# Nanobody mutations against a GNAT family acetyltransferase

The target is an acetyltransferase (GNAT) family protein from Asanoa, possibly a single domain of it.

Target sequence: MLALSDVLGGERAAFYRRRMKHQGTVRTAWEGNDLVGVVYVTWEPALEASVRENLPGVPLVHKLHVVPQCRGRGWGAELVRDAENLEEVQLAGTLAAGVDLDNEAAVGFWERLGYREWEYGVVETVKELDKPDGTLEIVPDKCRIFSKVFDSASRA

Starting nanobody, numbered sequentially along the chain: QVQLVESGGGLVQAGGSLRLSCAASGSISGIFYMGWYRQAPGKQRELVAVILNDGGTKYADSVEGRSTISSDNAKNTVYLQLSSLKPEDTAVYYCNAAQRNPNNPDEYDPYWGQGTQVTVSS

Structure prediction before any mutation:
Amino acid sequence: MLALSDVLGGERAAFYRRRMKHQGTVRTAWEGNDLVGVVYVTWEPALEASVRENLPGVPLVHKLHVVPQCRGRGWGAELVRDAENLEEVQLAGTLAAGVDLDNEAAVGFWERLGYREWEYGVVETVKELDKPDGTLEIVPDKCRIFSKVFDSASRA
Amino acid sequence: QVQLVESGGGLVQAGGSLRLSCAASGSISGIFYMGWYRQAPGKQRELVAVILNDGGTKYADSVEGRSTISSDNAKNTVYLQLSSLKPEDTAVYYCNAAQRNPNNPDEYDPYWGQGTQVTVSS
């Protein structure tokens, strides 16, 4: 099994390693022994006040990544469907995701999965920046919010 | 344009508590967040906590459950309360802020304080 840094790169792997311990879960997709994708889902209160107020108790998808050589094969959708089946997500009845401001490809992806952009506009937030010298910095960021409401009566 | 001045550092025994303060002055309009980093001797600087202007907070794992970041907007001051202090909390603590650039509102300018020493004795 390849280490996360060998597949994801050092910066991205560090992000996921920091989160494997607390307040969410990292889900992975594999072809045999090869890691093909990862996603991080949380169920803690959102950092941003507008998200906490308008999506209270809603789990959040933070980073969804499929390795470049495996893109276009449906792995992103499989990872989202896996996240949707988490007990914490099913109990909340809704899952939400942040999308980078100018990432229209990601918008199309989420819309095809039944997510809709929320009505409250762009959210000012922060992201973690892993510097080459190993330091972690917080920098300003902006995102759009997409969410999907599940029909609990249709679950098995 | 923004000056950040830390205070409240010092020597404290293990198990004790300490409150750090960071006062912002100068052209402070448009500060989006303020926060704290620390650097122990021989270690890399690490995030401790951040508070956004809307009240949202984020904590490093090493201090979660033992720390509280808060703000007093009337005084343009951010506080870091540390409790159950351990010798490994010994470090220089730096205040940090990000301010929206008034000439380019999609850009933010970072600011750093000079640091305040916290020393936790066993």

Every structure and outcome here is computed, and none rests on a binding measurement.

## L52I

L52I is predicted to weaken affinity for the target sharply. In the starting design, L52 in the binder's CDR2 packs against the target's L47, a loop residue. With isoleucine, the complex has no reliable pose. The two side chains are equally large and similarly hydrophobic, so I suspect shape: isoleucine branches right beside the backbone and may not present the same surface.

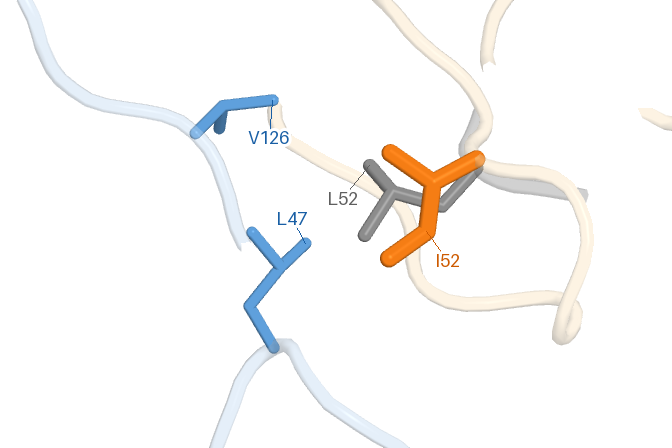
L52I near target L47 and V126, with the old side chain in gray, the new one in orange and target residues in blue. Throughout, dashed lines are the polar contacts of just the one model drawn; the text counts only contacts that most of the models share.

## G56I

Swapped into the working design, G56I severely impairs modelled binding. G56, also in CDR2, only grazes target L47 and R52, and the isoleucine variant cannot be placed with confidence. Sparse contact need not mean spare room. Glycine fits tight spaces and allows backbone angles that other residues resist, and either could matter here.

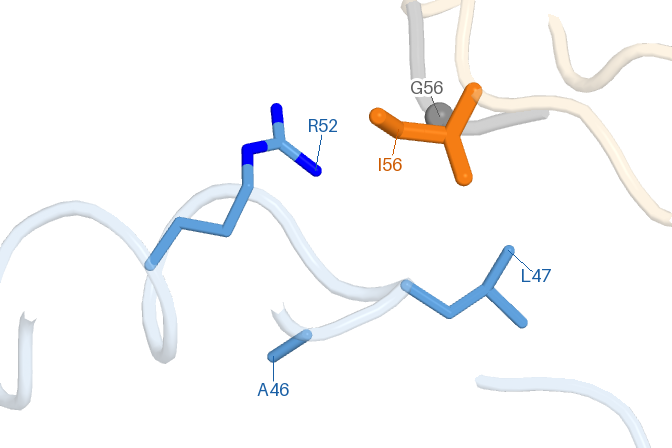
G56I with target A46, L47 and R52.

## R100S

With R100S, the binder is expected to fall far behind the working design. R100 in CDR3 forms a salt bridge with E124, on a strand of the target. Serine has neither the charge nor the reach to replace it, and no dependable pose emerges, which suggests that the pairing helps anchor CDR3.

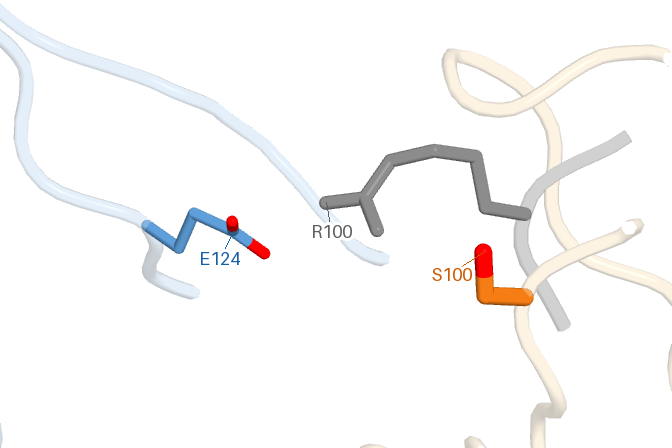
R100S with target E124.

## F32R

F32R greatly lowers the predicted affinity. F32 in CDR1 lies against target E124, T125 and P140. An arginine might seem a natural partner for that glutamate, but the variant has no convincing binding mode. Binder R100 already pairs with E124, and what position 32 probably needs to supply is a broad, nonpolar face.

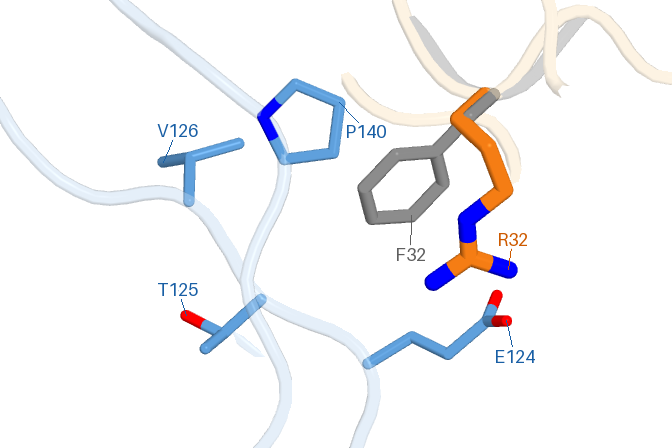
F32R with target E124, T125, V126 and P140, the variant laid onto the earlier design's pose.

## Y33K

Introducing Y33K badly damages computed binding. Y33 in CDR1 packs on target V126, I138 and P140 and hydrogen bonds to the backbone of I138. With lysine, the pose becomes uncertain. The likely cost is replacing a ring that covers a hydrophobic patch with a flexible chain whose charged tip prefers water.

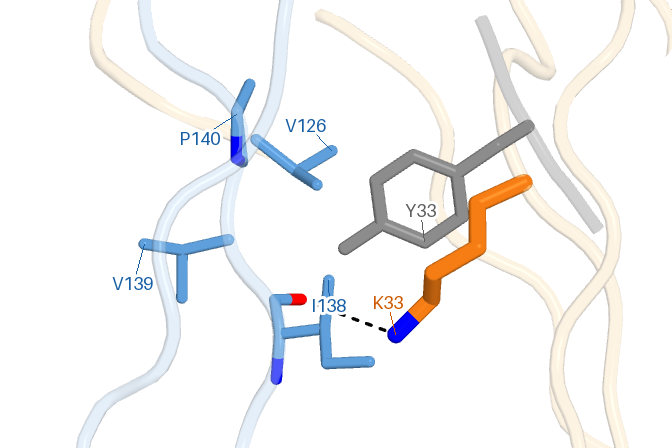
Y33K with target V126, I138, V139 and P140.

## Y33D

A binder carrying Y33D is predicted to do much worse than the working design. Again there is no trustworthy pose to replace the one in which tyrosine covers target V126, I138 and P140. Aspartate is too short for that job and costly to bury. Since both charges fare badly, I read this as a need for nonpolar bulk.

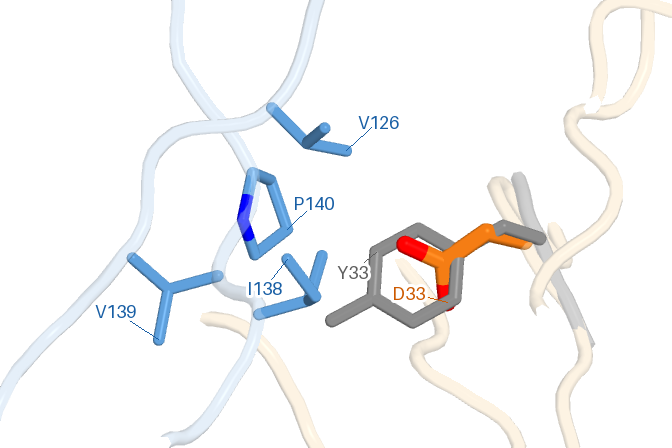
Y33D with target V126, I138, V139 and P140, the variant laid onto the earlier design's pose.

## G56D

G56D reduces the expected affinity steeply. The glycine lightly touches target L47 and R52, so an aspartate could in principle find the arginine, but the variant settles into no credible pose. A small polar residue and a larger hydrophobic one have now both done poorly, pointing to a constraint on space or backbone geometry.

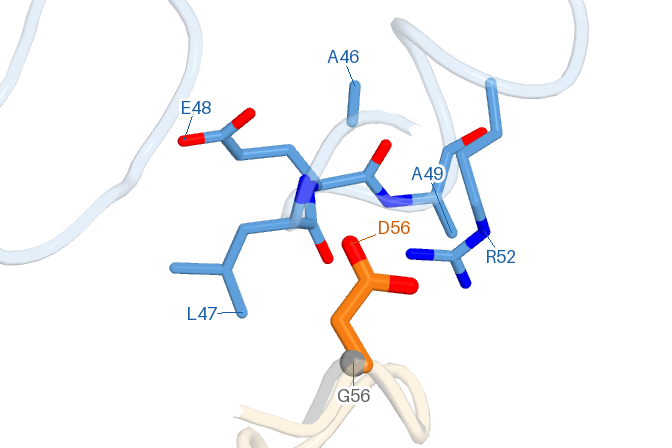
G56D with target A46, L47, E48, A49 and R52, the variant laid onto the earlier design's pose.

## D106N

Placed in the working design, D106N boosts predicted binding. D106 in CDR3 makes a salt bridge with target K142, and asparagine keeps that partner through a neutral hydrogen bond. Elsewhere, binder E46 gains packing on target T135 and binder V50 on target I138, while binder Y33 loses its hydrogen bond to the I138 backbone.

An exposed salt bridge often yields little once the cost of shedding water is paid, so the amide may be the cheaper partner. The gain could also come from the wider adjustment of the interface. D106N joins the working design.

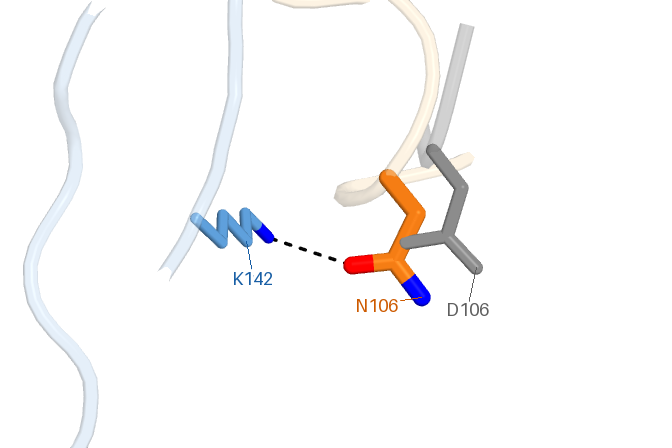
D106N with target K142.

## D54W

With D54W included, modelled binding falls far short of the working design's. D54 in CDR2 packs on target A49 and hydrogen bonds to its backbone, and also makes a backbone hydrogen bond with target R52. Both partners are helical residues. Tryptophan leaves the complex without a reliable pose, plausibly because its rigid, bulky ring cannot sit so close to the helix.

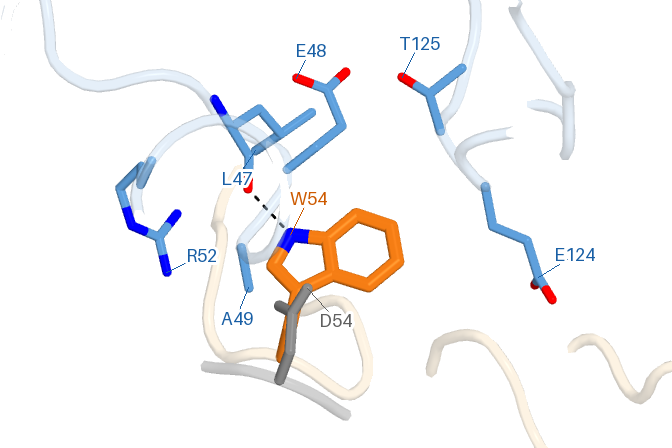
D54W with target L47, E48, A49, R52, E124 and T125.

## K58L

K58L improves the predicted affinity. K58 in CDR2 forms a salt bridge with target E128, but also brings its positive charge close to target R19. Leucine gives up the bridge, removes the repulsion, and packs on target L47 and E128. Binder Q44 also picks up a hydrogen bond to target K131. Between opposing charges, a neutral side chain seems to be the better bargain. K58L is carried forward alongside D106N.

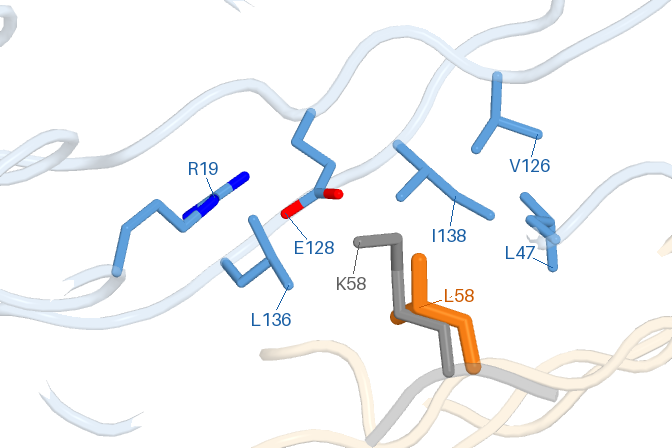
K58L with target R19, L47, V126, E128, L136 and I138.

## D54E

Added to the working design, D54E strengthens computed binding. Glutamate still packs on target A49 but loses aspartate's hydrogen bond to that residue's backbone. It shows a backbone hydrogen bond with target R52, as aspartate did in an earlier model. Farther away, binder E64 in the framework now packs on target H22 and hydrogen bonds to it.

The local contacts do not explain the gain well. One extra methylene may let the nanobody settle a little differently while keeping a flexible acid by the helix. The working design becomes D54E+K58L+D106N.

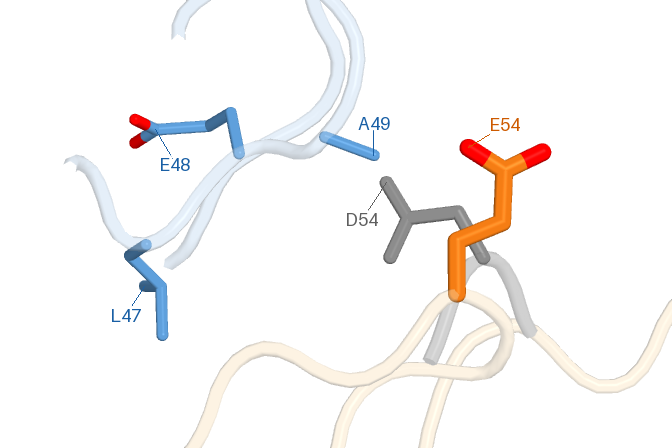
D54E with target L47, E48 and A49.

## Y108K

Carrying Y108K, the binder is expected to underperform the working design by a wide margin. Y108 in CDR3 hydrogen bonds to target E124 and packs on target P140. Lysine could offer the glutamate a charge, but it has no ring to lay against the proline, and the variant lacks a dependable pose. Tyrosine probably suits the site because it serves both partners at once.

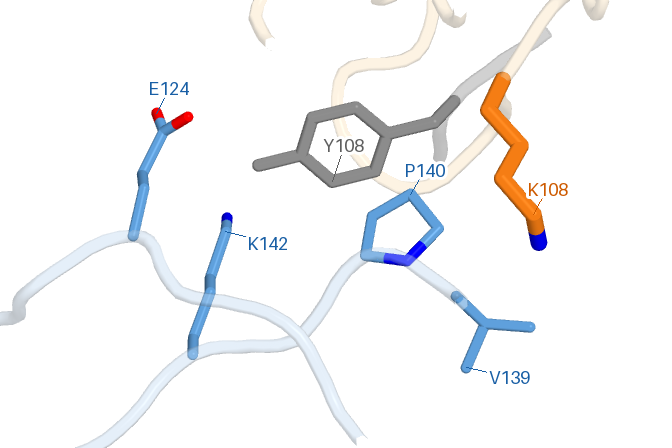
Y108K with target E124, V139, P140 and K142.

## G56V

G56V causes a large drop in predicted affinity. Valine does pack on target L47, which glycine only brushes, and binder Y108 gains contact with target K142. However, binder E54 loses its backbone hydrogen bond with target R52, binder L58 comes off target E128, and binder E64 loses its hydrogen bond to target H22. The added side chain appears to displace its surroundings, consistent with the isoleucine and aspartate results.

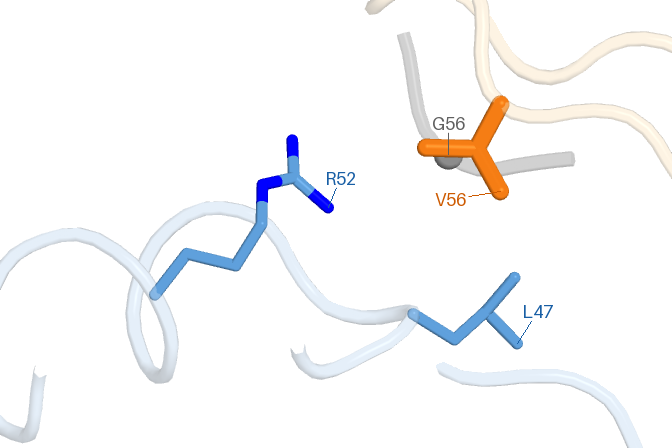
G56V with target L47 and R52.

## L52R

Swapped into the working design, L52R heavily impairs modelled binding. The leucine rests on target L47, whereas the arginine variant cannot be positioned reliably. A long, charged side chain is a poor match for that nonpolar partner. Since isoleucine also fares badly, the position seems to need leucine's shape as well as its hydrophobicity.

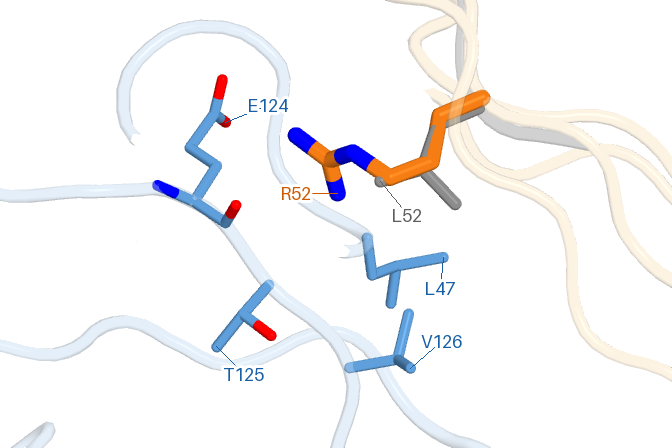
L52R with target L47, E124, T125 and V126, the variant laid onto the earlier design's pose.

## N106P

With N106P, predicted binding lags far behind that of the working design. The asparagine hydrogen bonds to target K142, while proline hardly reaches it, and binder E64 also loses its packing on target H22. Aspartate and asparagine can both engage the lysine with a side-chain oxygen, which proline lacks. Placed directly after binder P105, it may also stiffen CDR3 in an unhelpful shape.

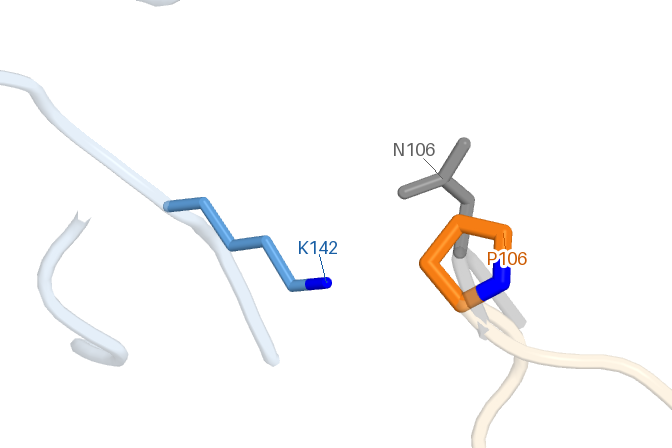
N106P with target K142.

## L58F

L58F weakens the expected affinity substantially. In the working design, the leucine packs on target E128. Phenylalanine keeps that contact and adds target L136 and I138, and binder Y33 regains its hydrogen bond to the I138 backbone. These contacts do not account for the loss. The ring may be too large or rigid to fit without strain, but that is conjecture.

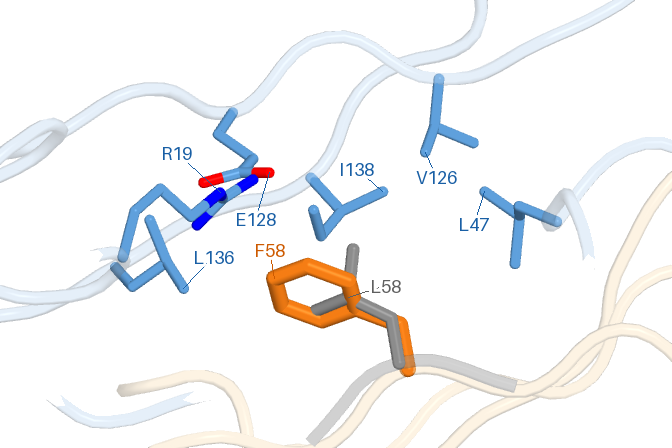
L58F with target R19, L47, V126, E128, L136 and I138.

## L58R

Introduced into the working design, L58R impairs computed binding. Arginine trades leucine's packing on target E128 for a salt bridge, and puts a positive charge back near target R19. Binder E64 also loses its packing on target H22. This recreates the original lysine's situation, supporting the idea that the bridge does not repay the nearby repulsion. Leucine stays.

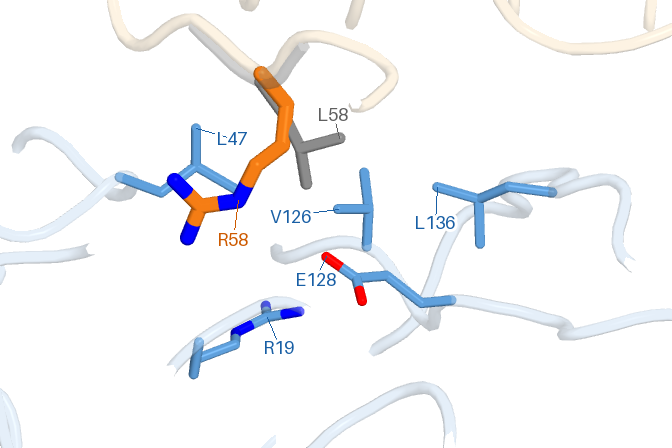
L58R with target R19, L47, V126, E128 and L136.

## The resulting design

The best design is D54E+K58L+D106N. It is predicted to bind far better than the starting nanobody, with a confidently modelled interface.

Final sequence: QVQLVESGGGLVQAGGSLRLSCAASGSISGIFYMGWYRQAPGKQRELVAVILNEGGTLYADSVEGRSTISSDNAKNTVYLQLSSLKPEDTAVYYCNAAQRNPNNPNEYDPYWGQGTQVTVSS

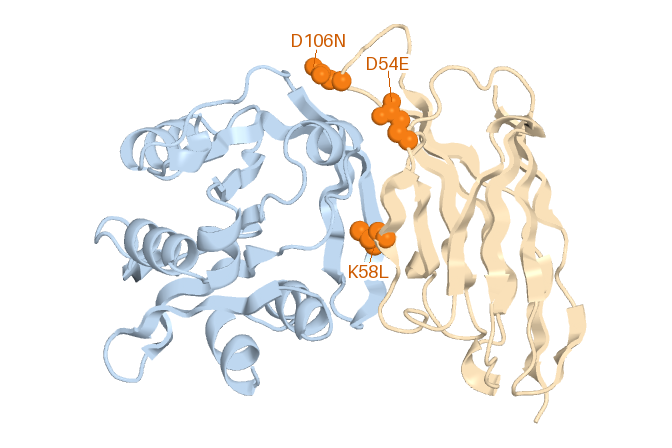
The whole final complex, with the target in pale blue, the binder in pale orange and the side chains that differ from the start as orange spheres.

## What this target wants from a binder

The predictions favor aromatic cover over the target's strands. Binder F32 lies on target E124, T125 and P140, Y33 covers V126, I138 and P140, and Y108 spans E124 and P140. Every charged replacement tried for these rings is strongly disfavored. Binder R100 supplies the salt bridge to target E124, and serine is no substitute. At binder position 106, opposite target K142, a neutral hydrogen-bonding amide does better than an acid, and proline does much worse than the amide.

In CDR2, the models favor a close match of size and shape: leucine at 52 against target L47, glutamate at 54 by target A49 and R52, and glycine at 56. Position 58, between target R19 and E128, prefers a medium-sized neutral side chain such as leucine over a positive charge or a phenyl ring.

Other binder residues extend the modelled interface, though no mutation tests them. Y37 packs on target E137 and hydrogen bonds to the I138 backbone. The binder's own L47 pairs backbone to backbone with target L136 and, like V50, packs on I138. Binder E46, D61 and E64 meet target T135, R18 and H22, respectively, and P105 makes a backbone hydrogen bond with target K142.

Overall, the predictions favor keeping the rings and R100 while making modest changes around them. They argue against bulk at 54, a side chain at 56, and assuming that an extra contact or salt bridge must help.